Side-chain replacements in a minibinder against a bacterial Fido domain-containing protein

The starting design was a helical minibinder of 92 residues, modelled against a largely helical surface of its target, a bacterial Fido domain-containing protein. All structures and binding effects described here were computed, and none was measured experimentally.

Target sequence: MRYLTLQEVLALYHRIIEQSGGSSGIANLGALESALAQPKMTFGGEELYPTIVEKASALSFSLIKNHPFIDGNKRIGHAAMEVFLVLNGFEINATVDEQEQVILQVASGELGRDKFSEWLRSHIVSIADFRDSL

Starting design: SLEEVRRRLGVSPEVLQRLIDIAKENRFYLAPNPPEDDQDIPIDVRKIMFLVRLRSEFRVALKAAGQQLTSHELIDLAIAIAKEKLGVDLEQ

Predicted complex (target, then binder):
Amino acid sequence: MRYLTLQEVLALYHRIIEQSGGSSGIANLGALESALAQPKMTFGGEELYPTIVEKASALSFSLIKNHPFIDGNKRIGHAAMEVFLVLNGFEINATVDEQEQVILQVASGELGRDKFSEWLRSHIVSIADFRDSL
Amino acid sequence: SLEEVRRRLGVSPEVLQRLIDIAKENRFYLAPNPPEDDQDIPIDVRKIMFLVRLRSEFRVALKAAGQQLTSHELIDLAIAIAKEKLGVDLEQ
């Protein structure tokens, strides 16, 4: 399992803000560190998020809801999830518009963590298996 | 080849040029961080960041031209453009 480091997420964030605008900056470093720790969390010696789907959705949900940045929390939450999945050999089989709508529903509170994970589970594909099926 | 990919996906030469310009504008994703001994982001991560962002930008540009491509097709375009126009191999 390849996890994103704090430095990698910050590099991605700065590029996103530079490209698409908004105020750059960390609003709450503890919230950012907590979001990055979520996919690795254990409880009683067992992983709290054992699957790629649960890890990716935990990362994205926490970045969006913890509001670690001044601006761009939705954008980084979505982009970090995509990068995390690709680094681990997966991608989301949904249009960018569909993904953006789900991210908006998470941010508004309309879609909770479990339902977000269910959505991701139903749309995730292995990059190798997907290319072979074509 | 980029021309083969363009024809296969039904993208006009005018729209392709717009996508090439977008790719050039996003080339900074591939640049290393300042040369400090503890700050460099691995090239494989920078390539993935570049692809993810190009896919998003290409979707917007193609939608404005009345076209929607799948995520996979957008990545194919990005790889072909990077290779032919930027000299970057994103598949490696």

Binder helix 3 lay across the target, placing Ile48, Met49 and Val52 against a mostly nonpolar patch formed by target Leu12, Glu82, Val83, Val86 and Leu87. Further along, binder Arg55 and Lys63 made salt bridges with target Glu82 and Asp97, and binder Arg59 rested on target Val96. Helix 2 and the following loop met the target between Gln7 and Gln19, while His72 in binder helix 4 reached target Phe130, Arg131 and Leu134. Each variant was made from, and compared with, the best design so far, termed the incumbent.

The replacement M49G was predicted to impair binding. Binder Met49 had lain against target Leu12 and Val83, and the variant could not be placed reliably. Glycine probably removed useful hydrophobic contact and may also have loosened helix 3.

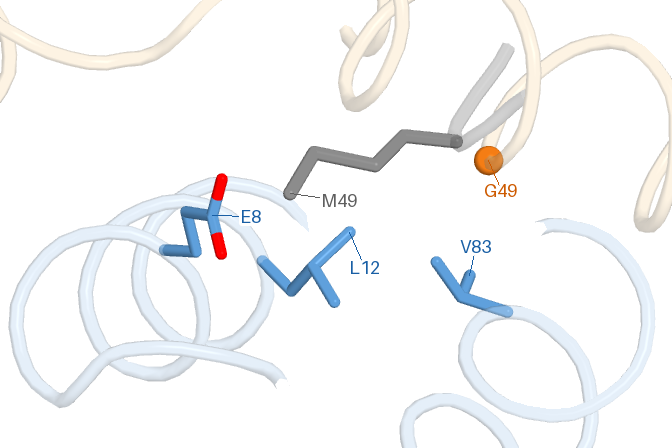
M49G with target Glu8, Leu12 and Val83, showing the old side chain in gray, the new one in orange and target residues in blue. These views use one predicted model apiece and draw its polar contacts as dashes; the text follows the consensus of the predictions, so the two can differ.

With I41V, predicted affinity was about the same, and the starting design remained the incumbent. The shorter loop side chain retained target Glu8 and Ala11 but no longer reached Gln7, suggesting that this contact mattered little.

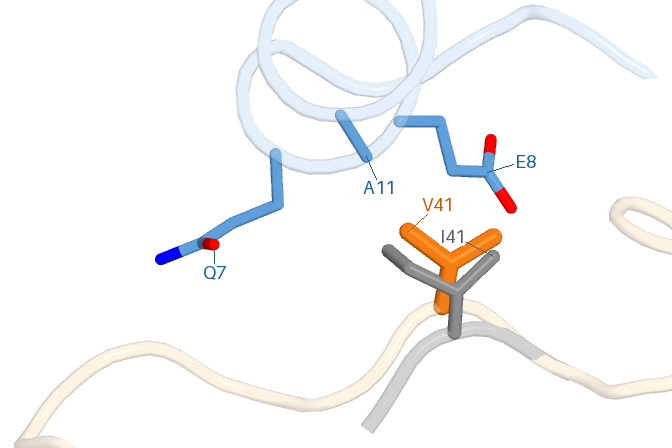
I41V beside target Gln7, Glu8 and Ala11.

F28Y+V52K had lower predicted affinity. Binder Phe28 had contacted target Arg15 and Gln19, and binder Val52 target Glu82, but the variant gave no dependable pose. A charged lysine may fit poorly beside the nonpolar patch, although the two replacements were not separated.

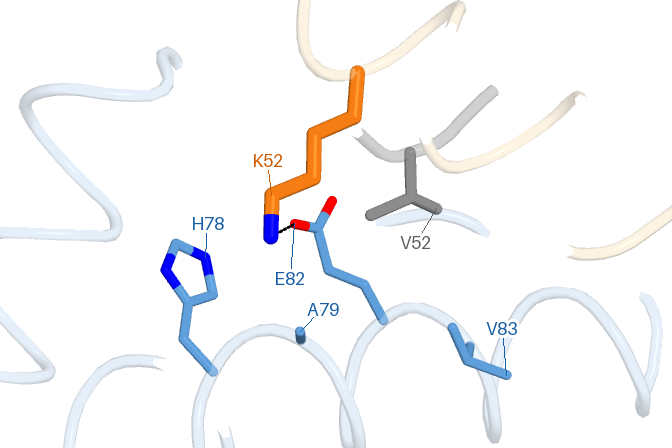
V52K among target His78, Ala79, Glu82 and Val83.

R59D was predicted to improve binding greatly and became the incumbent. Like the arginine, binder Asp59 touched target Val96, but it brought a like charge close to target Asp97, so local chemistry did not explain the gain. The binder also shifted: its Tyr29 and Arg53 settled against target Gln19 and its Val52 against target Val83, while its Phe28 and Ala31 lost contacts with target Arg15. The shorter side chain may have allowed better overall seating.

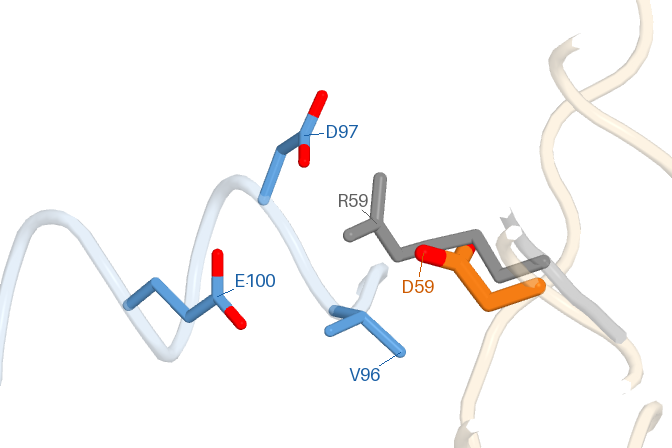
R59D near target Val96, Asp97 and Glu100.

Predicted affinity was far lower with R53P. Binder Arg53 had leaned on target Gln19 and hydrogen-bonded to it, whereas proline only grazed target Arg15 and Gln19. Binder Tyr29 also lost its hold on that glutamine. Proline lacks the backbone amide hydrogen that a helix needs, so distortion of helix 3 was a likely cause.

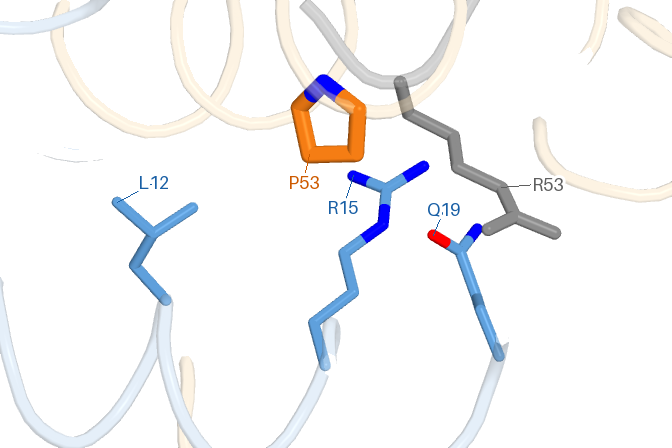
R53P with target Leu12, Arg15 and Gln19.

D44S+D59V was predicted to impair binding severely. Binder Ser44 gave up only a marginal contact with target Leu87, and binder Val59 stayed on target Val96 while removing the like charge near Asp97. Elsewhere, binder Thr70 lost its hydrogen bond and packing with target Asn93. Valine's modest helix propensity may have contributed, but neither replacement was tested alone.

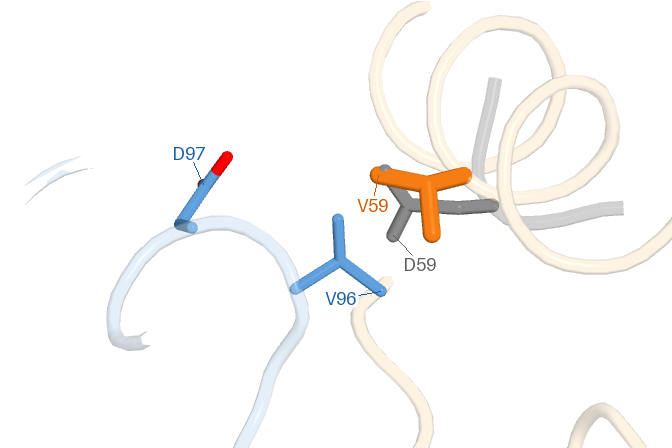
D59V beside target Val96 and Asp97.

For K63M, predicted affinity was much lower. Methionine still touched target Asp97 but could not reproduce the salt bridge of binder Lys63, and the hydrogen bond from binder Gln68 to the same aspartate disappeared. The positive charge probably anchored this end of helix 3 and may have offset the nearby binder Asp59.

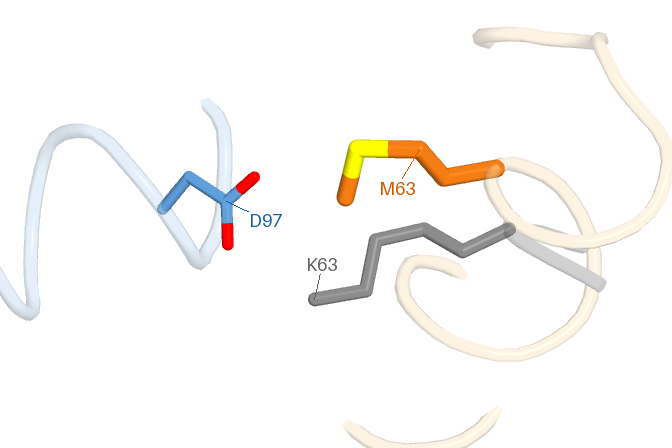
K63M opposite target Asp97.

I48A gave higher predicted affinity and was carried forward. Alanine kept contact with target Val86 and Leu87 but lost Val83. Nearby, binder Asp44 gained a salt bridge with target Arg2 and contact with Leu87, and binder Pro42 met target Glu8. The benefit may have come from this resettling around the start of helix 3 more than from alanine's own contacts.

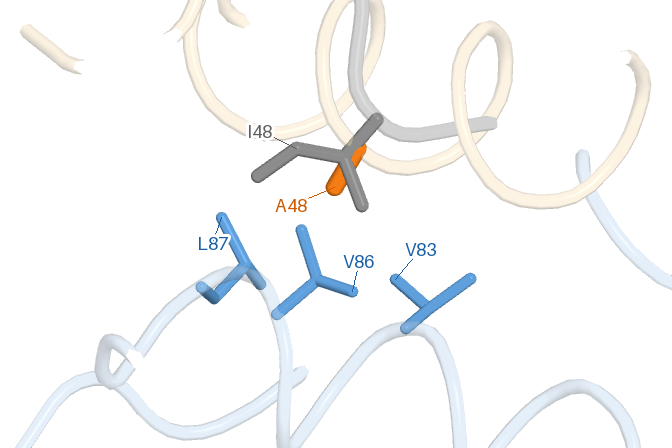
I48A against target Val83, Val86 and Leu87.

I75N, in helix 4, was predicted to impair binding. Asparagine preserved the isoleucine's contact with target Glu91 and added a hydrogen bond, but packing was lost elsewhere, including binder Arg55 on target Val96 and binder Ser71 on target Ile92. The new bond apparently did not repay the loss of a hydrophobic side chain.

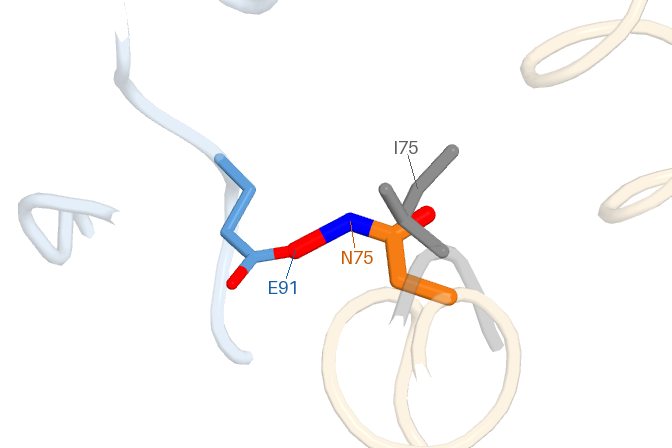
I75N next to target Glu91.

D38L+D76Q was predicted to improve binding, and both replacements entered the incumbent. In the binder loop, Leu38 surrendered a salt bridge with target Arg15 and scarcely reached the target. In helix 4, Gln76 stayed against target Phe130 and added hydrogen bonds to target Glu91 and the Ile127 backbone. Exchanging an acid for a neutral donor near a glutamate plausibly helped, though its contribution was not isolated.

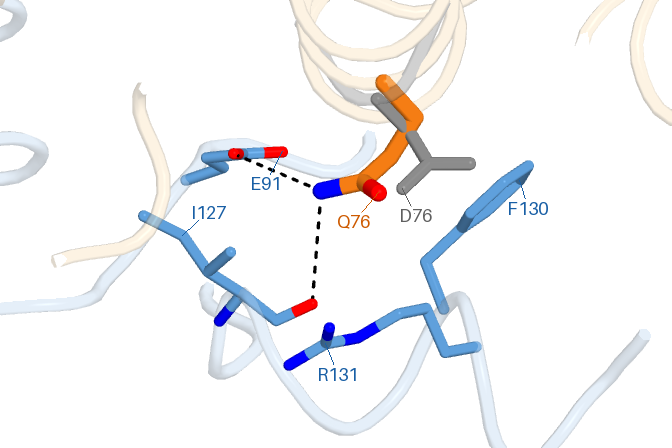
D76Q with target Glu91, Ile127, Phe130 and Arg131.

D40N left predicted affinity essentially unchanged and was not retained. Both aspartate and asparagine merely brushed target Gln7, so charge seemed unimportant at this loop position.

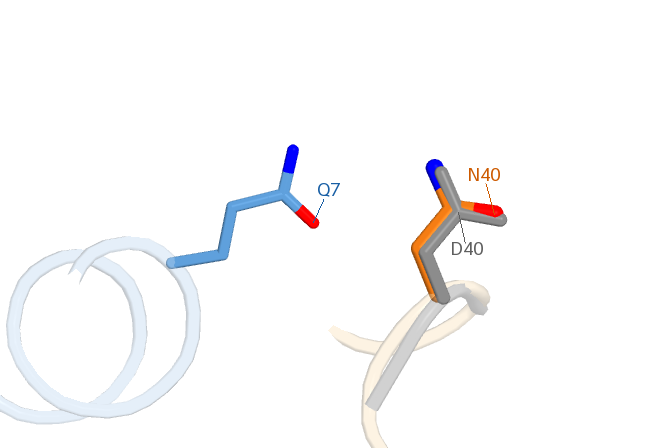
D40N near target Gln7.

R53E had little predicted effect on binding, and the incumbent stood. Glutamate made only faint contact with target Gln19, which lost its hydrogen bonds from binder Arg53 and Tyr29, while binder Ser71 gained one to target Glu82. This tolerance suggested that proline's earlier penalty arose mainly from the backbone.

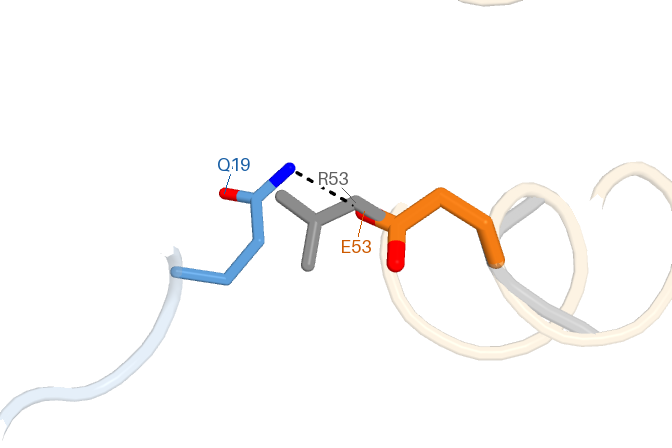
R53E beside target Gln19.

With A48I+V52I, predicted affinity was similar, and neither replacement was kept. Binder Ile48 regained target Val83, and binder Ile52 covered target Glu82 and Val83 as valine had. Undoing I48A thus carried no evident cost here. Ile52 or the intervening replacements may have compensated, but the contacts did not settle this.

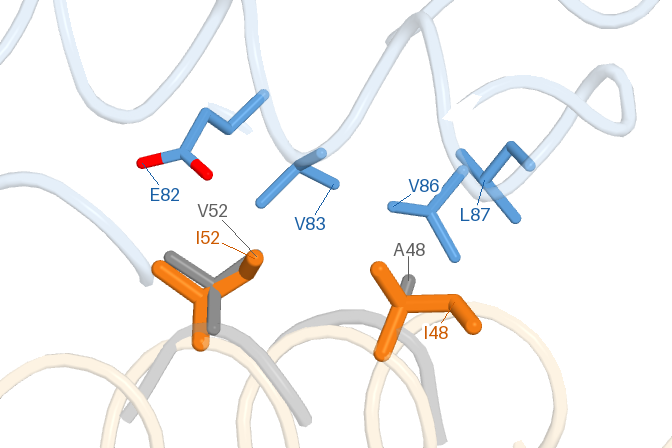
A48I+V52I against target Glu82, Val83, Val86 and Leu87.

D40G+Q68E was predicted neither to improve nor to impair binding and was set aside. Binder Gly40 remained at the fringe of target Gln7. Binder Glu68, also in a loop, exchanged a hydrogen bond to target Asp97 for a like-charge approach, but its new contact with target Thr95 may have balanced this.

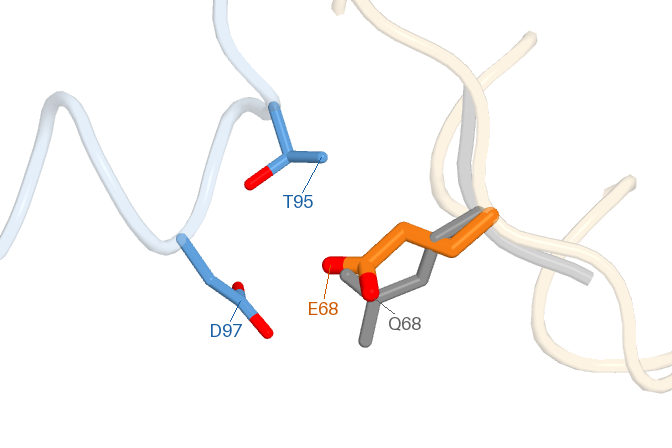
Q68E near target Thr95 and Asp97.

D44Q made no appreciable difference to predicted affinity, leaving the incumbent in place. Glutamine lost the salt bridge with target Arg2 and most of the contact with target Leu87. The bridge was apparently dispensable, and so unlikely to account alone for the benefit of I48A.

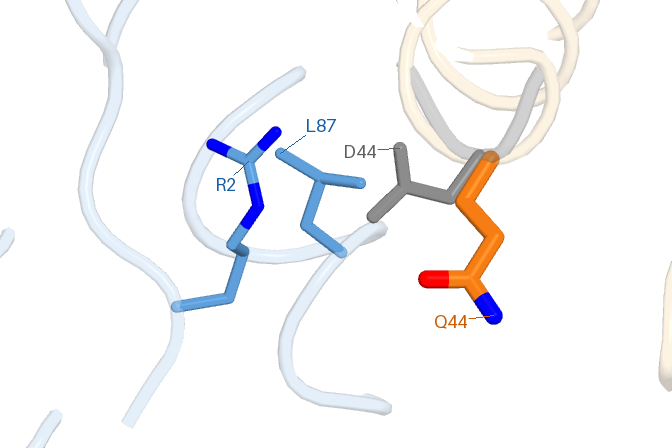
D44Q with target Arg2 and Leu87.

Predicted affinity with D44E stayed level, and aspartate was retained. The longer acid preserved both the salt bridge to target Arg2 and the contact with target Leu87, consistent with a conservative exchange.

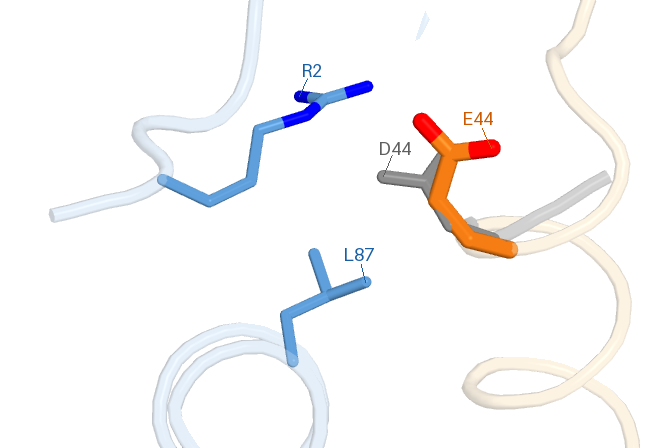
D44E beside target Arg2 and Leu87.

N26F+Q76W was predicted to bind about as well as the incumbent and did not displace it. In helix 2, Phe26 lost the asparagine's slight contact with target Gln19. Binder Trp76 gave up the glutamine's hydrogen bonds but spread across target Phe130, Arg131 and Leu134, so broader packing may have substituted for polar bonding.

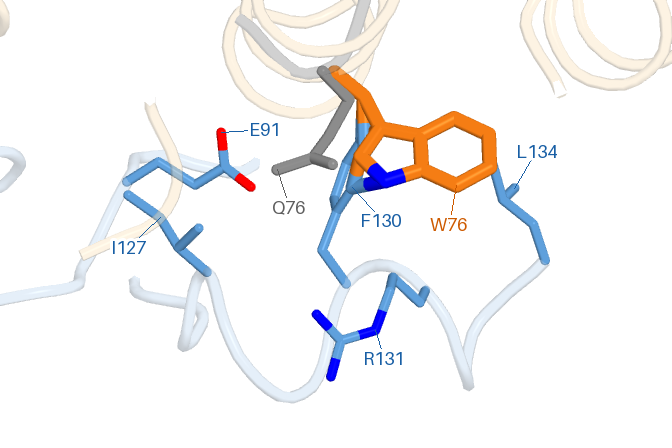
Q76W among target Glu91, Ile127, Phe130, Arg131 and Leu134.

D44E+E73Q produced no clear change in predicted affinity and was not adopted. Binder Glu44 touched target Leu87, this time without bridging to Arg2. Position 73 in binder helix 4 made no persistent target contact as either residue.

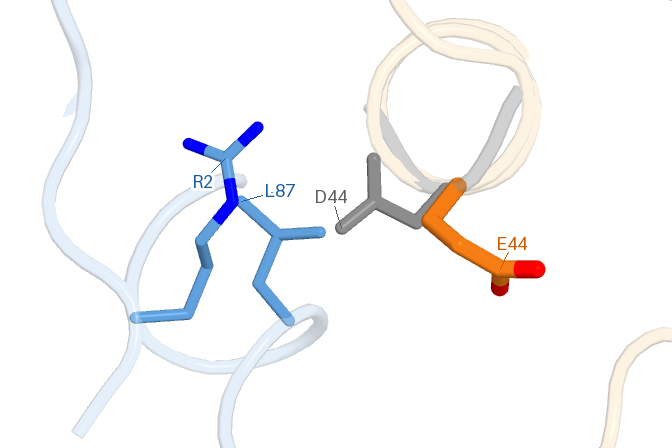
D44E, from D44E+E73Q, with target Arg2 and Leu87.

The best design overall carried D38L+I48A+R59D+D76Q. Its predicted affinity was far higher than that of the starting design, and its interface was modelled with confidence.

Final design: SLEEVRRRLGVSPEVLQRLIDIAKENRFYLAPNPPEDLQDIPIDVRKAMFLVRLRSEFDVALKAAGQQLTSHELIQLAIAIAKEKLGVDLEQ

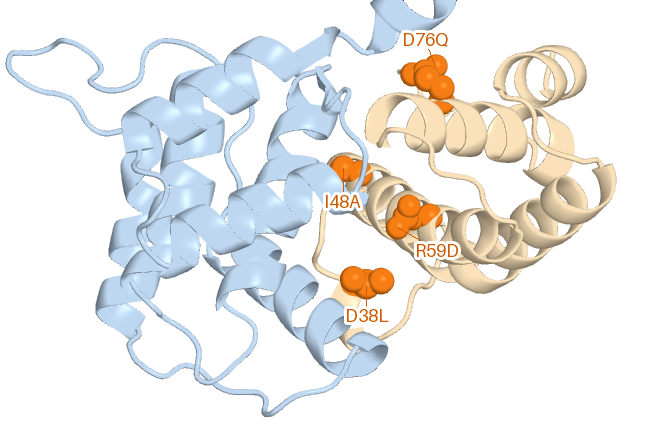
The final complex, with the target in pale blue, the binder in pale orange and side chains that differ from the start as orange spheres.

Taken together, the predictions favored an intact binder helix 3 presenting nonpolar side chains to target Leu12, Val83, Val86 and Leu87: methionine at binder position 49, with alanine at 48 and valine at 52, or isoleucine at both. Near target Val96 and Asp97, they favored aspartate over arginine at binder position 59, despite the like charge, and a salt-bridging lysine at 63. In binder helix 4, Ser71 and His72 formed backbone hydrogen bonds with target Ala94 and Ile92, although neither was varied. Beside them, hydrophobic isoleucine was preferred at 75, and glutamine at 76 was favored jointly with leucine at loop position 38. Binder positions 40, 41 and 44 tolerated conservative replacements. The predictions argued against glycine at 49, proline at 53, loss of the charge at 63 and asparagine at 75, as well as the pairs F28Y+V52K and D44S+D59V.